User: The target is a DUF6378 domain-containing protein from a marine sediment metagenome.

Target sequence: MGQKHIEFVFDDAKKTIIQRGEERDQPDGERTIPRCVTAFNAITGHKLSNCDGWLFMEVLKKCRSVQGAYKYDDYRDGLGYAALRAEEARMEEEERQSNATAEMPVLSEEDKRIKEQYGV

Starting nanobody, numbered sequentially along its chain: QVQLQESGGGLVQAGGSLRLSCAAAGRTIIFYSVGWFRQAPGKEREFVGTMNRYDDSTYYADSVKGRFIISRDNAKNTVYLQMNSLKPEDTAVYYCAASRYYGRSEGDFAYWGQGTQVTVSS

Modelled complex:
Amino acid sequence: MGQKHIEFVFDDAKKTIIQRGEERDQPDGERTIPRCVTAFNAITGHKLSNCDGWLFMEVLKKCRSVQGAYKYDDYRDGLGYAALRAEEARMEEEERQSNATAEMPVLSEEDKRIKEQYGV
Amino acid sequence: QVQLQESGGGLVQAGGSLRLSCAAAGRTIIFYSVGWFRQAPGKEREFVGTMNRYDDSTYYADSVKGRFIISRDNAKNTVYLQMNSLKPEDTAVYYCAASRYYGRSEGDFAYWGQGTQVTVSS
């Protein structure tokens, strides 16, 4: 059923992010998007953000999904990269607010707790 | 930049317990792997334990496994090190550290607190 398949895809993307993150971030890890972005900027003189790096991976998976035969992994991986980009965007927003004097929105106590607990 | 401040150190008798706190400021700690390290006088800083940024799984040095527990309180933006069954050899300055990546060694961590002294008397 569609809801069952949809649930599986979300669960699988989550598990894949966790597994790949542990492997990717190992001391000897060969590839991480932040590392690639840093190297790309150093080589080219461009100023991509880590969010741009994750977005590139999303675009890559979308391009692959329209090539050749159906491959489930292209869709699952794209979803995972979107989640990683969302996390990076949240961290970048904290940095911007820390470096600037900006008025914070007034939040309910529940909204404050949710934002703190989940980093949203 | 995340800023870290340890607290809760002190003098404790062997067999006792102590809980260290690591308060984070400037950034939300949930996005970071957190590690605890310690340095005894005249020795190199050594790994104690870490909590993985992806799913909060923990890993401990063999010397403290089963006795020390890392936990976090996201509402307080704080990480804890619960130290039980303390031994004189646990005497050290304890450091909290943070990384945007998964890490288990000192070199994996970019952000460090100033340390808190723990002294375990026999």
């Amino acid at each position: 059923m569609g809801q069952k398949h949809i649930e599986f895809v979300f669960d699988d993307a989550k598990k894949t992010i966790i597994q790949r993150g542990e492997e990717r971030d190992q001391p000897d890890g060969e590839r991480t998007i932040p590392r690639c972005v840093t190297a790309f900027n150093a080589i080219t003189g461009h100023k991509l953000s880590n969010c741009d790096g994750w977005l590139f991976m999303e675009v890559l998976k979308k391009c692959r999904s329209v090539q050749g035969a159906y491959k489930y992994d292209d869709y699952r991986d794209g979803l995972g990269y979107a989640a990683l980009r969302a996390e990076e965007a949240r961290m970048e927003e904290e940095e911007r607010q820390s470096n600037a004097t900006a008025e914070m929105p007034v939040l309910s106590e529940e909204d404050k707790r949710i934002k703190e607990q989940y980093g949203v | 930049q995340v800023q870290l401040q340890e607290s809760g150190g002190g003098l404790v008798q062997a067999g006792g317990s102590l809980r260290l706190s690591c308060a984070a400021a400037g950034r939300t700690i949930i996005f970071y792997s957190v590690g605890w390290f310690r340095q005894a006088p005249g020795k190199e800083r050594e790994f104690v334990g870490t909590m993985n940024r992806y799913d909060d799984s923990t890993y401990y040095a063999d010397s403290v496994k089963g006795r020390f527990i890392i936990s976090r309180d996201n509402a307080k933006n704080t990480v804890y090190l619960q130290m039980n069954s303390l031994k004189p050899e646990d005497t050290a300055v304890y450091y909290c550290a943070a990384s945007r990546y998964y890490g288990r060694s000192e070199g994996d961590f970019a952000y460090w607190g100033q340390g808190t002294q723990v002294t375990v008397s026999s």

Advisor: All structures and binding outcomes here are computed predictions rather than measurements.

User: The first trial is p.Thr28Asn + p.Phe31Trp + p.Tyr102Trp + p.Phe109Tyr. In CDR1, Thr28 hydrogen-bonds to target Glu94, and Phe31 lies against target Glu87, Arg90, Met91 and Gly119. In CDR3, Tyr102 meets target Asp25 and Gln26, while Phe109 has no lasting contact. Does the predicted grip weaken or strengthen?

Advisor: It strengthens greatly in the prediction, making this the current lead. Asn28 and Trp31 both hydrogen-bond to target Glu94. Trp102 rests on target Ile18, Gly21 and Glu22, with backbone hydrogen bonds involving Ile18 and Arg31, while Tyr109 remains unengaged. The binder shifts, and its Arg53, Arg100 and Arg104 gain salt bridges to target Glu30, Glu87 and Glu22 respectively, though binder Asn52 loses its bond to Glu22. The larger rings may fit better, but no single replacement can take the credit.

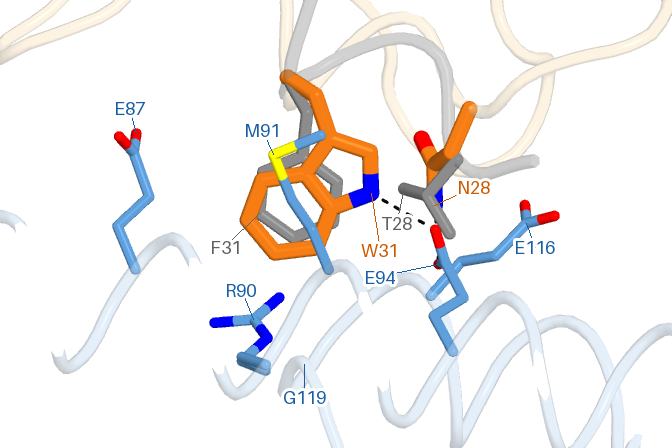
Binder p.Phe31Trp + p.Thr28Asn near target Glu87, Arg90, Met91 and Glu94, with old side chains gray, new ones orange and target residues blue. Each close-up shows one of several predicted models, with close polar atoms joined by dashes; a bond that most other predictions lack is treated as absent in the text.

User: CDR2's Arg53 forms salt bridges with target Glu30 and Glu87. Would p.Arg53Lys be predicted to bind better or worse than the current lead?

Advisor: Far worse, with no reliable binding position predicted. Lysine keeps the charge, but probably cannot span two glutamates as arginine's broad guanidinium group does.

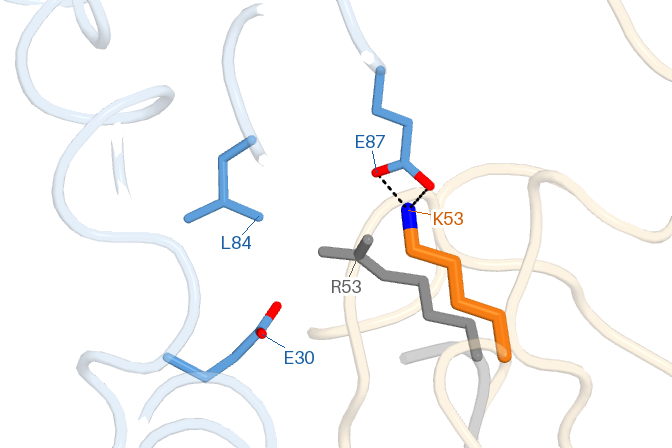
Binder p.Arg53Lys beside target Glu30, Leu84 and Glu87.

User: CDR3's Arg104 pairs with target Glu22. True or false: p.Arg104Asn changes predicted binding very little.

Advisor: False; predicted binding deteriorates sharply, and the placement becomes uncertain. Short, neutral asparagine cannot make that salt bridge, which likely explains the loss.

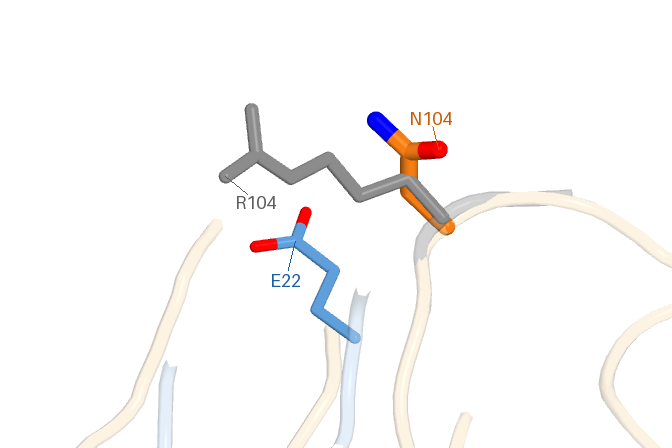
Binder p.Arg104Asn near target Glu22, overlaid on the lead's pose.

User: Next is p.Tyr54Val + p.Arg100Lys + p.Arg104Gly + p.Gly107Ala. CDR2's Tyr54 touches target Ile18 and Gly21 and hydrogen-bonds to Glu30. In CDR3, Arg100 bridges target Glu87 and Glu88 and touches Met91, Arg104 pairs with target Glu22, and Gly107 has a backbone hydrogen bond with target Arg24. Estimate whether binding improves, suffers or holds.

Advisor: It is predicted to suffer badly, with no dependable docking. Losing Arg104 again could suffice, so the other replacements cannot be judged individually.

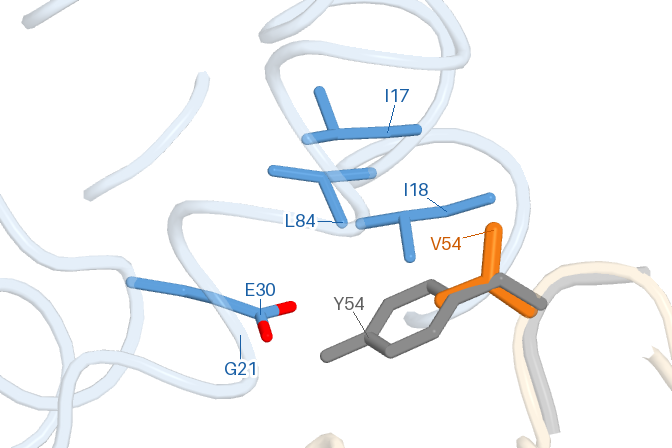
Binder p.Tyr54Val near target Ile18, Gly21 and Glu30, overlaid on the lead's pose.

User: With p.Arg53Gln, at the residue bridging target Glu30 and Glu87, does the modelled binder become less sticky?

Advisor: Yes, much less, and the model finds no settled arrangement. Together with the lysine result, this suggests that neither polarity nor charge alone substitutes for arginine.

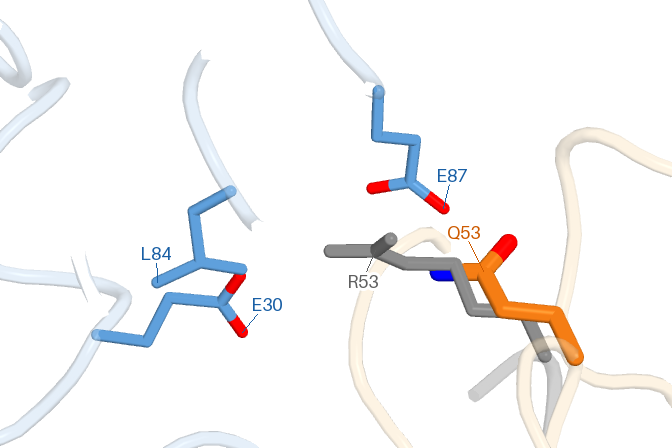
Binder p.Arg53Gln near target Glu30 and Glu87, overlaid on the lead's pose.

User: Consider p.Asn28Lys + p.Trp31Phe + p.Trp102Tyr + p.Ala110Asp. Asn28 and Trp31 bond to target Glu94, Trp102 covers target Ile18, Gly21 and Glu22, and CDR3's Ala110 has no stable contact. Is the predicted grip weaker or stronger?

Advisor: Much weaker, without a trustworthy predicted complex. Shrinking both tryptophans plausibly costs surface contact and hydrogen bonds, though the two new charges could also contribute.

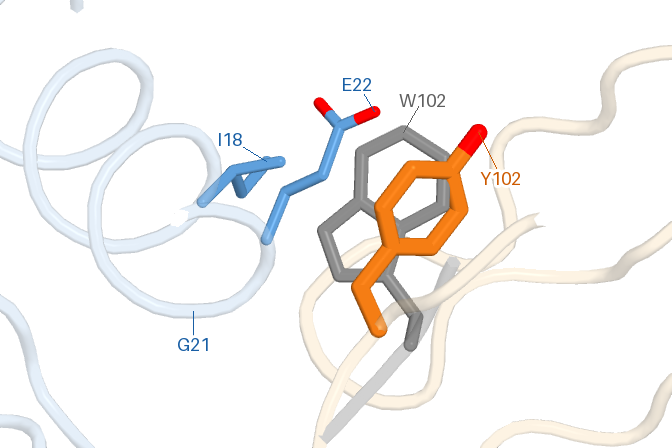
Binder p.Trp102Tyr near target Ile18, Gly21 and Glu22, overlaid on the lead's pose.

User: CDR3's Asp108 forms salt bridges with target Arg24 and Arg31. Should p.Asp108Met bind better or worse in the model?

Advisor: Far worse; the model cannot place it with confidence. Methionine offers those arginines no countercharge, which probably removes an anchor for the loop.

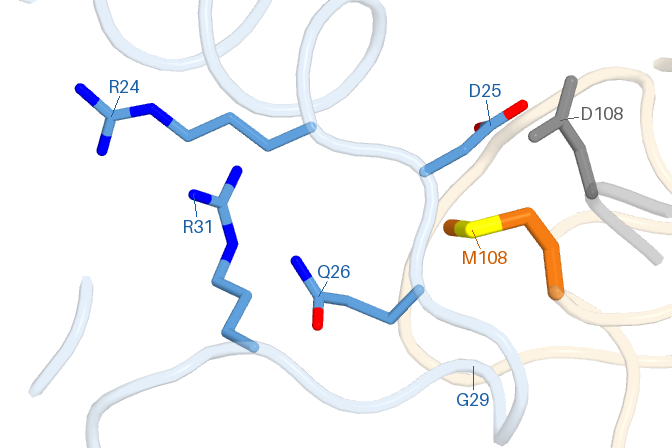
Binder p.Asp108Met beside target Arg24 and Arg31.

User: Now p.Asp55Glu + p.Arg100Gly + p.Tyr101Leu + p.Trp102Arg. CDR2's Asp55 pairs with target Lys14. In CDR3, Arg100 bridges target Glu87 and Glu88, Tyr101 leans on target Glu30 and Arg31, and Trp102 covers target Ile18, Gly21 and Glu22. True or false: predicted binding hardly changes.

Advisor: False; predicted binding falls steeply, leaving no clear binding mode. Removing a charge and two aromatic rings from consecutive positions probably dismantles much of CDR3's contact surface.

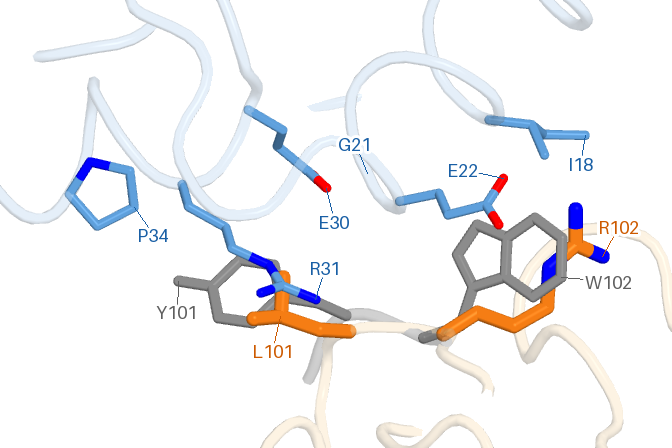
Binder p.Trp102Arg + p.Tyr101Leu near target Ile18, Glu22, Glu30 and Arg31, overlaid on the lead's pose.

User: Take p.Arg100Lys + p.Tyr101Phe + p.Arg104Asn + p.Asp108Leu. The old residues respectively engage target Glu87 and Glu88, Glu30 and Arg31, Glu22, and Arg24 and Arg31. Would you expect binding to improve, decline or hold?

Advisor: A large decline is predicted, with the docking unresolved. Replacing Arg104 or Asp108 is already costly alone, so this says little about the milder changes at 100 and 101.

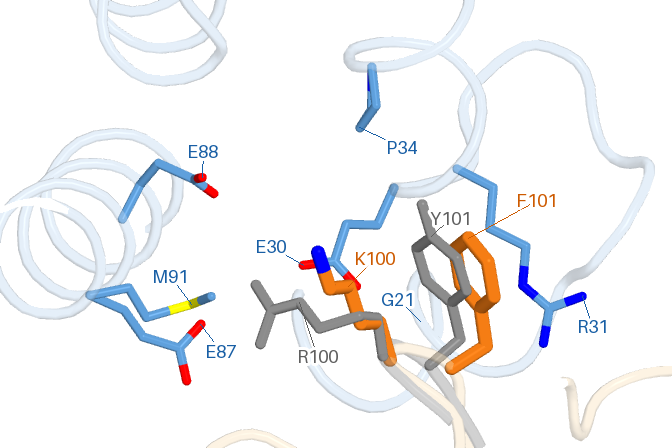
Binder p.Arg100Lys + p.Tyr101Phe near target Glu30, Arg31, Glu87 and Glu88, overlaid on the lead's pose.

User: Next comes p.Arg53Phe + p.Tyr54Leu + p.Asp55Glu + p.Asp108Gly. Arg53 and Tyr54 share target Glu30, Asp55 pairs with target Lys14, and Asp108 with target Arg24 and Arg31. Does predicted stickiness drop?

Advisor: Yes, markedly, and no convincing complex is predicted. Lost salt bridges from binder positions 53 and 108 are likely causes, although nothing is isolated here.

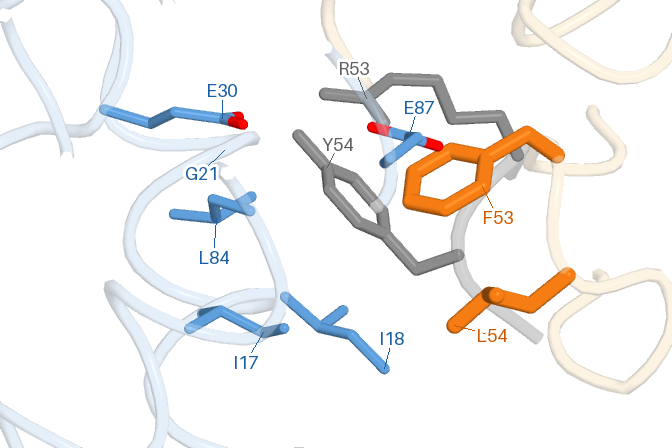
Binder p.Tyr54Leu + p.Arg53Phe near target Ile18, Glu30 and Glu87, overlaid on the lead's pose.

User: What about p.Arg53Gln + p.Tyr54Gln + p.Arg104Ile + p.Asp108Arg? The first two positions hold target Glu30, Arg104 holds target Glu22, and Asp108 holds target Arg24 and Arg31. Does the modelled grip loosen or tighten?

Advisor: It loosens greatly in the model, and the binder's position is doubtful. Besides removing salt bridges, the set would put a positive charge beside two target arginines, where repulsion is plausible.

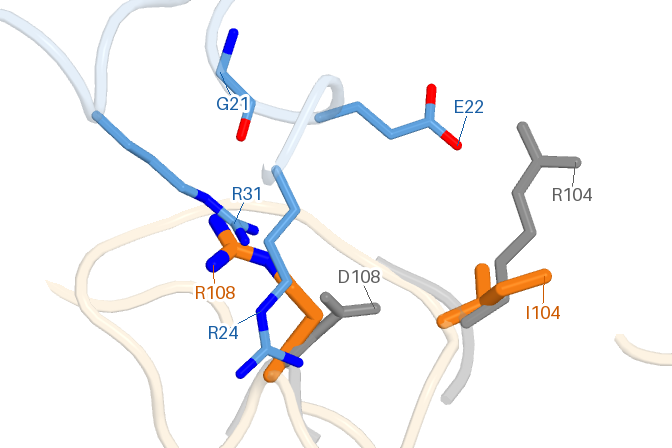
Binder p.Asp108Arg + p.Arg104Ile near target Glu22, Arg24 and Arg31, overlaid on the lead's pose.

User: Tyr54 rests on target Ile18 and Gly21 and hydrogen-bonds to Glu30. Is p.Tyr54Glu alone predicted to bind better or worse?

Advisor: Far worse, with no credible predicted fit. Glutamate lacks the ring that covers this nonpolar patch, and may also repel target Glu30.

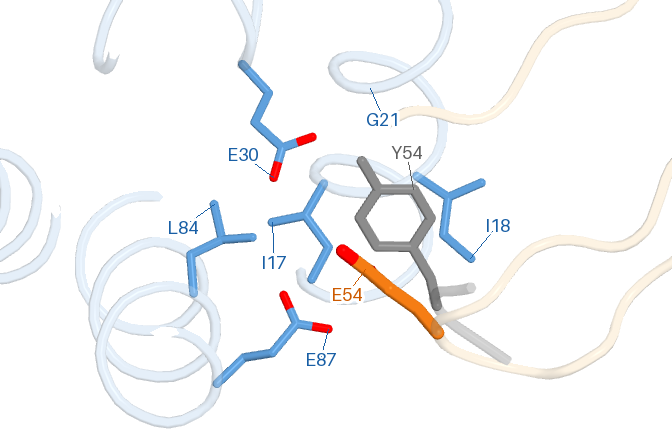
Binder p.Tyr54Glu near target Ile18, Gly21 and Glu30, overlaid on the lead's pose.

User: True or false: p.Tyr54Arg, at that same contact with target Ile18, Gly21 and Glu30, leaves predicted binding about the same.

Advisor: False; predicted binding is much poorer and the orientation uncertain. Since both charges fare badly, the site probably wants a neutral ring with a hydrogen-bonding tip.

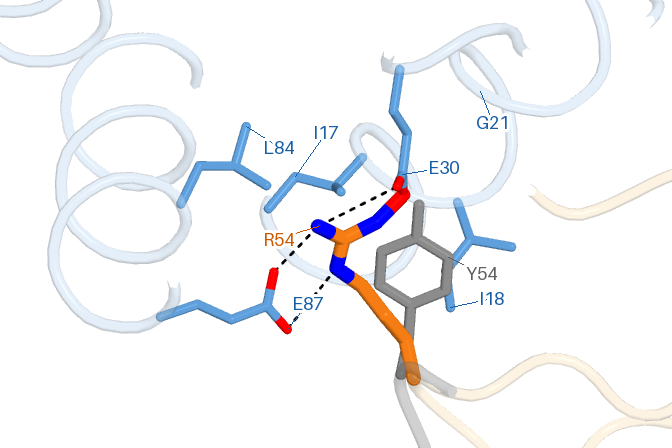
Binder p.Tyr54Arg beside target Ile18, Gly21 and Glu30.

User: CDR2's Asn52 only grazes target Ile18. Estimate whether p.Asn52Thr improves, impairs or maintains binding.

Advisor: It is predicted to improve binding, and becomes the current lead. Thr52 makes no persistent target contact. Nearby, binder Arg53 and Asp55 gain close contact with target Glu87 and Lys14 respectively, while binder Tyr54 leaves target Gly21. Threonine may subtly reshape the loop, but the contacts do not establish why it helps.

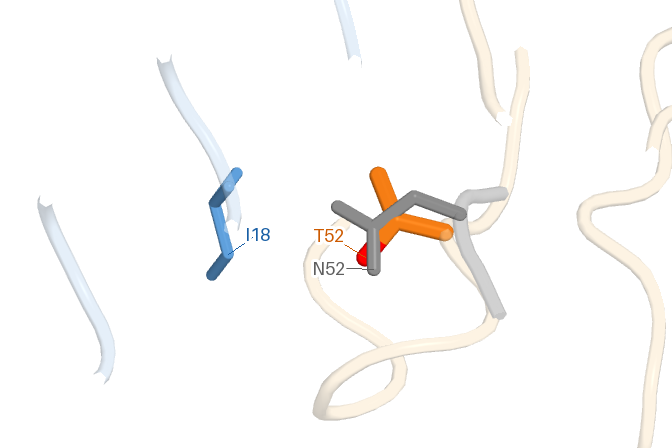
Binder p.Asn52Thr near target Ile18.

User: Trp102 covers target Ile18, Gly21 and Glu22, and has backbone hydrogen bonds involving target Ile18 and Arg31. Does p.Trp102Tyr make the new lead less sticky in the model?

Advisor: Yes, predicted binding is weaker. Tyr102 still touches target Ile18 and Glu22 and keeps the Arg31 bond, but loses Gly21 and the bond to Ile18's backbone. Tryptophan's wider ring and its NH donor probably suit this helix surface better.

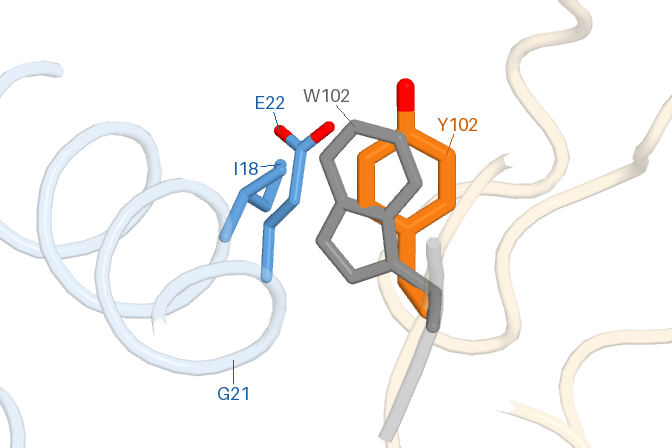
Binder p.Trp102Tyr beside target Ile18, Gly21 and Glu22.

User: CDR2's Ser57 has no consistent target contact. Does p.Ser57Tyr weaken or strengthen the predicted grip?

Advisor: It weakens it greatly, and no reliable complex is predicted. Lost contacts cannot explain this; the bulky ring might crowd the interface or distort CDR2.

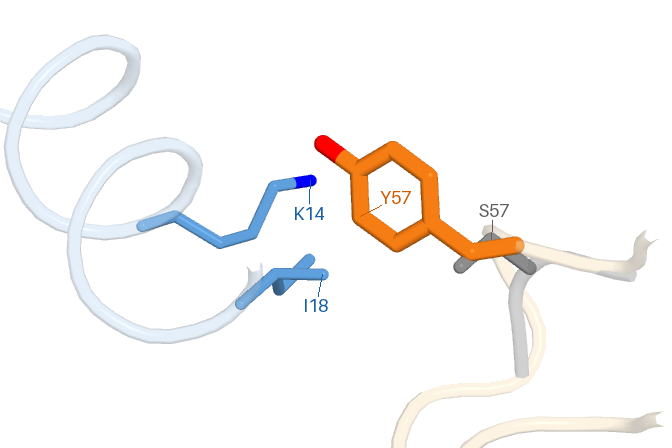
Binder p.Ser57Tyr near target Lys14 and Ile18, overlaid on the lead's pose.

User: Consider p.Tyr54Trp + p.Tyr59Val + p.Tyr101Arg + p.Gly107Ile. Tyr54 now touches target Ile17, Ile18 and Glu30, and CDR2's Tyr59 brushes target Ile18. Tyr101 lies against target Glu30 and Arg31, and Gly107 has its backbone bond with target Arg24. Better or worse predicted binding?

Advisor: Far worse, with the modelled placement unsettled. Losing Tyr54's hydroxyl, adding positive charge near target Arg31 or straining the loop at 107 could each contribute.

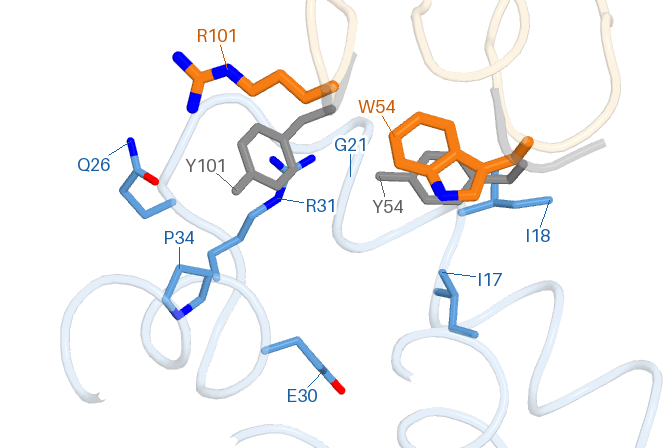
Binder p.Tyr54Trp + p.Tyr101Arg beside target Ile17, Ile18, Glu30 and Arg31.

User: Trp31 lies along target Glu87, Arg90, Met91 and Glu94, hydrogen-bonding to Glu94. True or false: p.Trp31Phe has little effect on predicted binding.

Advisor: False; predicted binding drops heavily, with no dependable arrangement. Phenylalanine touches this helix in the starting design, but the shifted binder seems to rely on tryptophan's larger surface and its bond to Glu94.

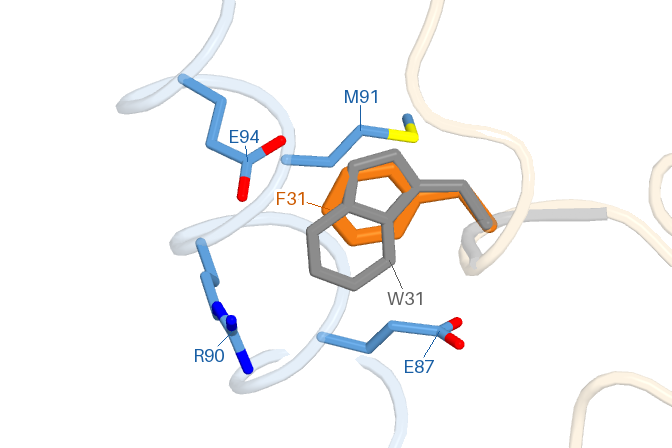
Binder p.Trp31Phe near target Glu87, Arg90, Met91 and Glu94, overlaid on the lead's pose.

User: Which design comes out best, and what does this target want?

Advisor: The best carries p.Thr28Asn + p.Phe31Trp + p.Asn52Thr + p.Tyr102Trp + p.Phe109Tyr. It is predicted to bind far better than the start, with moderate confidence in its interface.

Final sequence: QVQLQESGGGLVQAGGSLRLSCAAAGRNIIWYSVGWFRQAPGKEREFVGTMTRYDDSTYYADSVKGRFIISRDNAKNTVYLQMNSLKPEDTAVYYCAASRYWGRSEGDYAYWGQGTQVTVSS

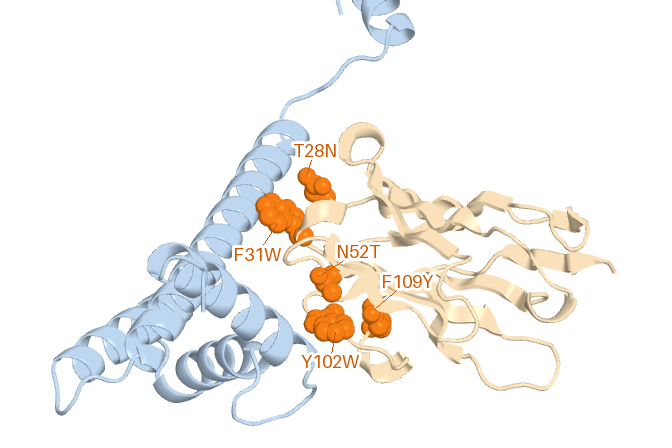
The whole final complex, with the target pale blue, the binder pale orange and side chains differing from the start as orange spheres.

The predictions favor aromatic rings on the target's helices, surrounded by matched charges. Binder Trp31 suits target Met91 and Glu94, Tyr54 suits target Ile17, Ile18 and Glu30, and Trp102 suits target Ile18, Gly21 and Glu22. Each combines a broad surface with a hydrogen bond.

Single replacements also support binder Arg53 between target Glu30 and Glu87, Arg104 at target Glu22, and Asp108 at target Arg31. Threonine is preferred to asparagine at binder position 52. Binder Asn28, Asp55, Arg100, Tyr101 and Gly107 make contacts too, but change only in groups, and Arg27, paired with target Glu95, is untested.

The predictions argue against shrinking either tryptophan, charging position 54, neutralizing the main salt bridges, substituting lysine at 53, or putting a bulky ring at 57.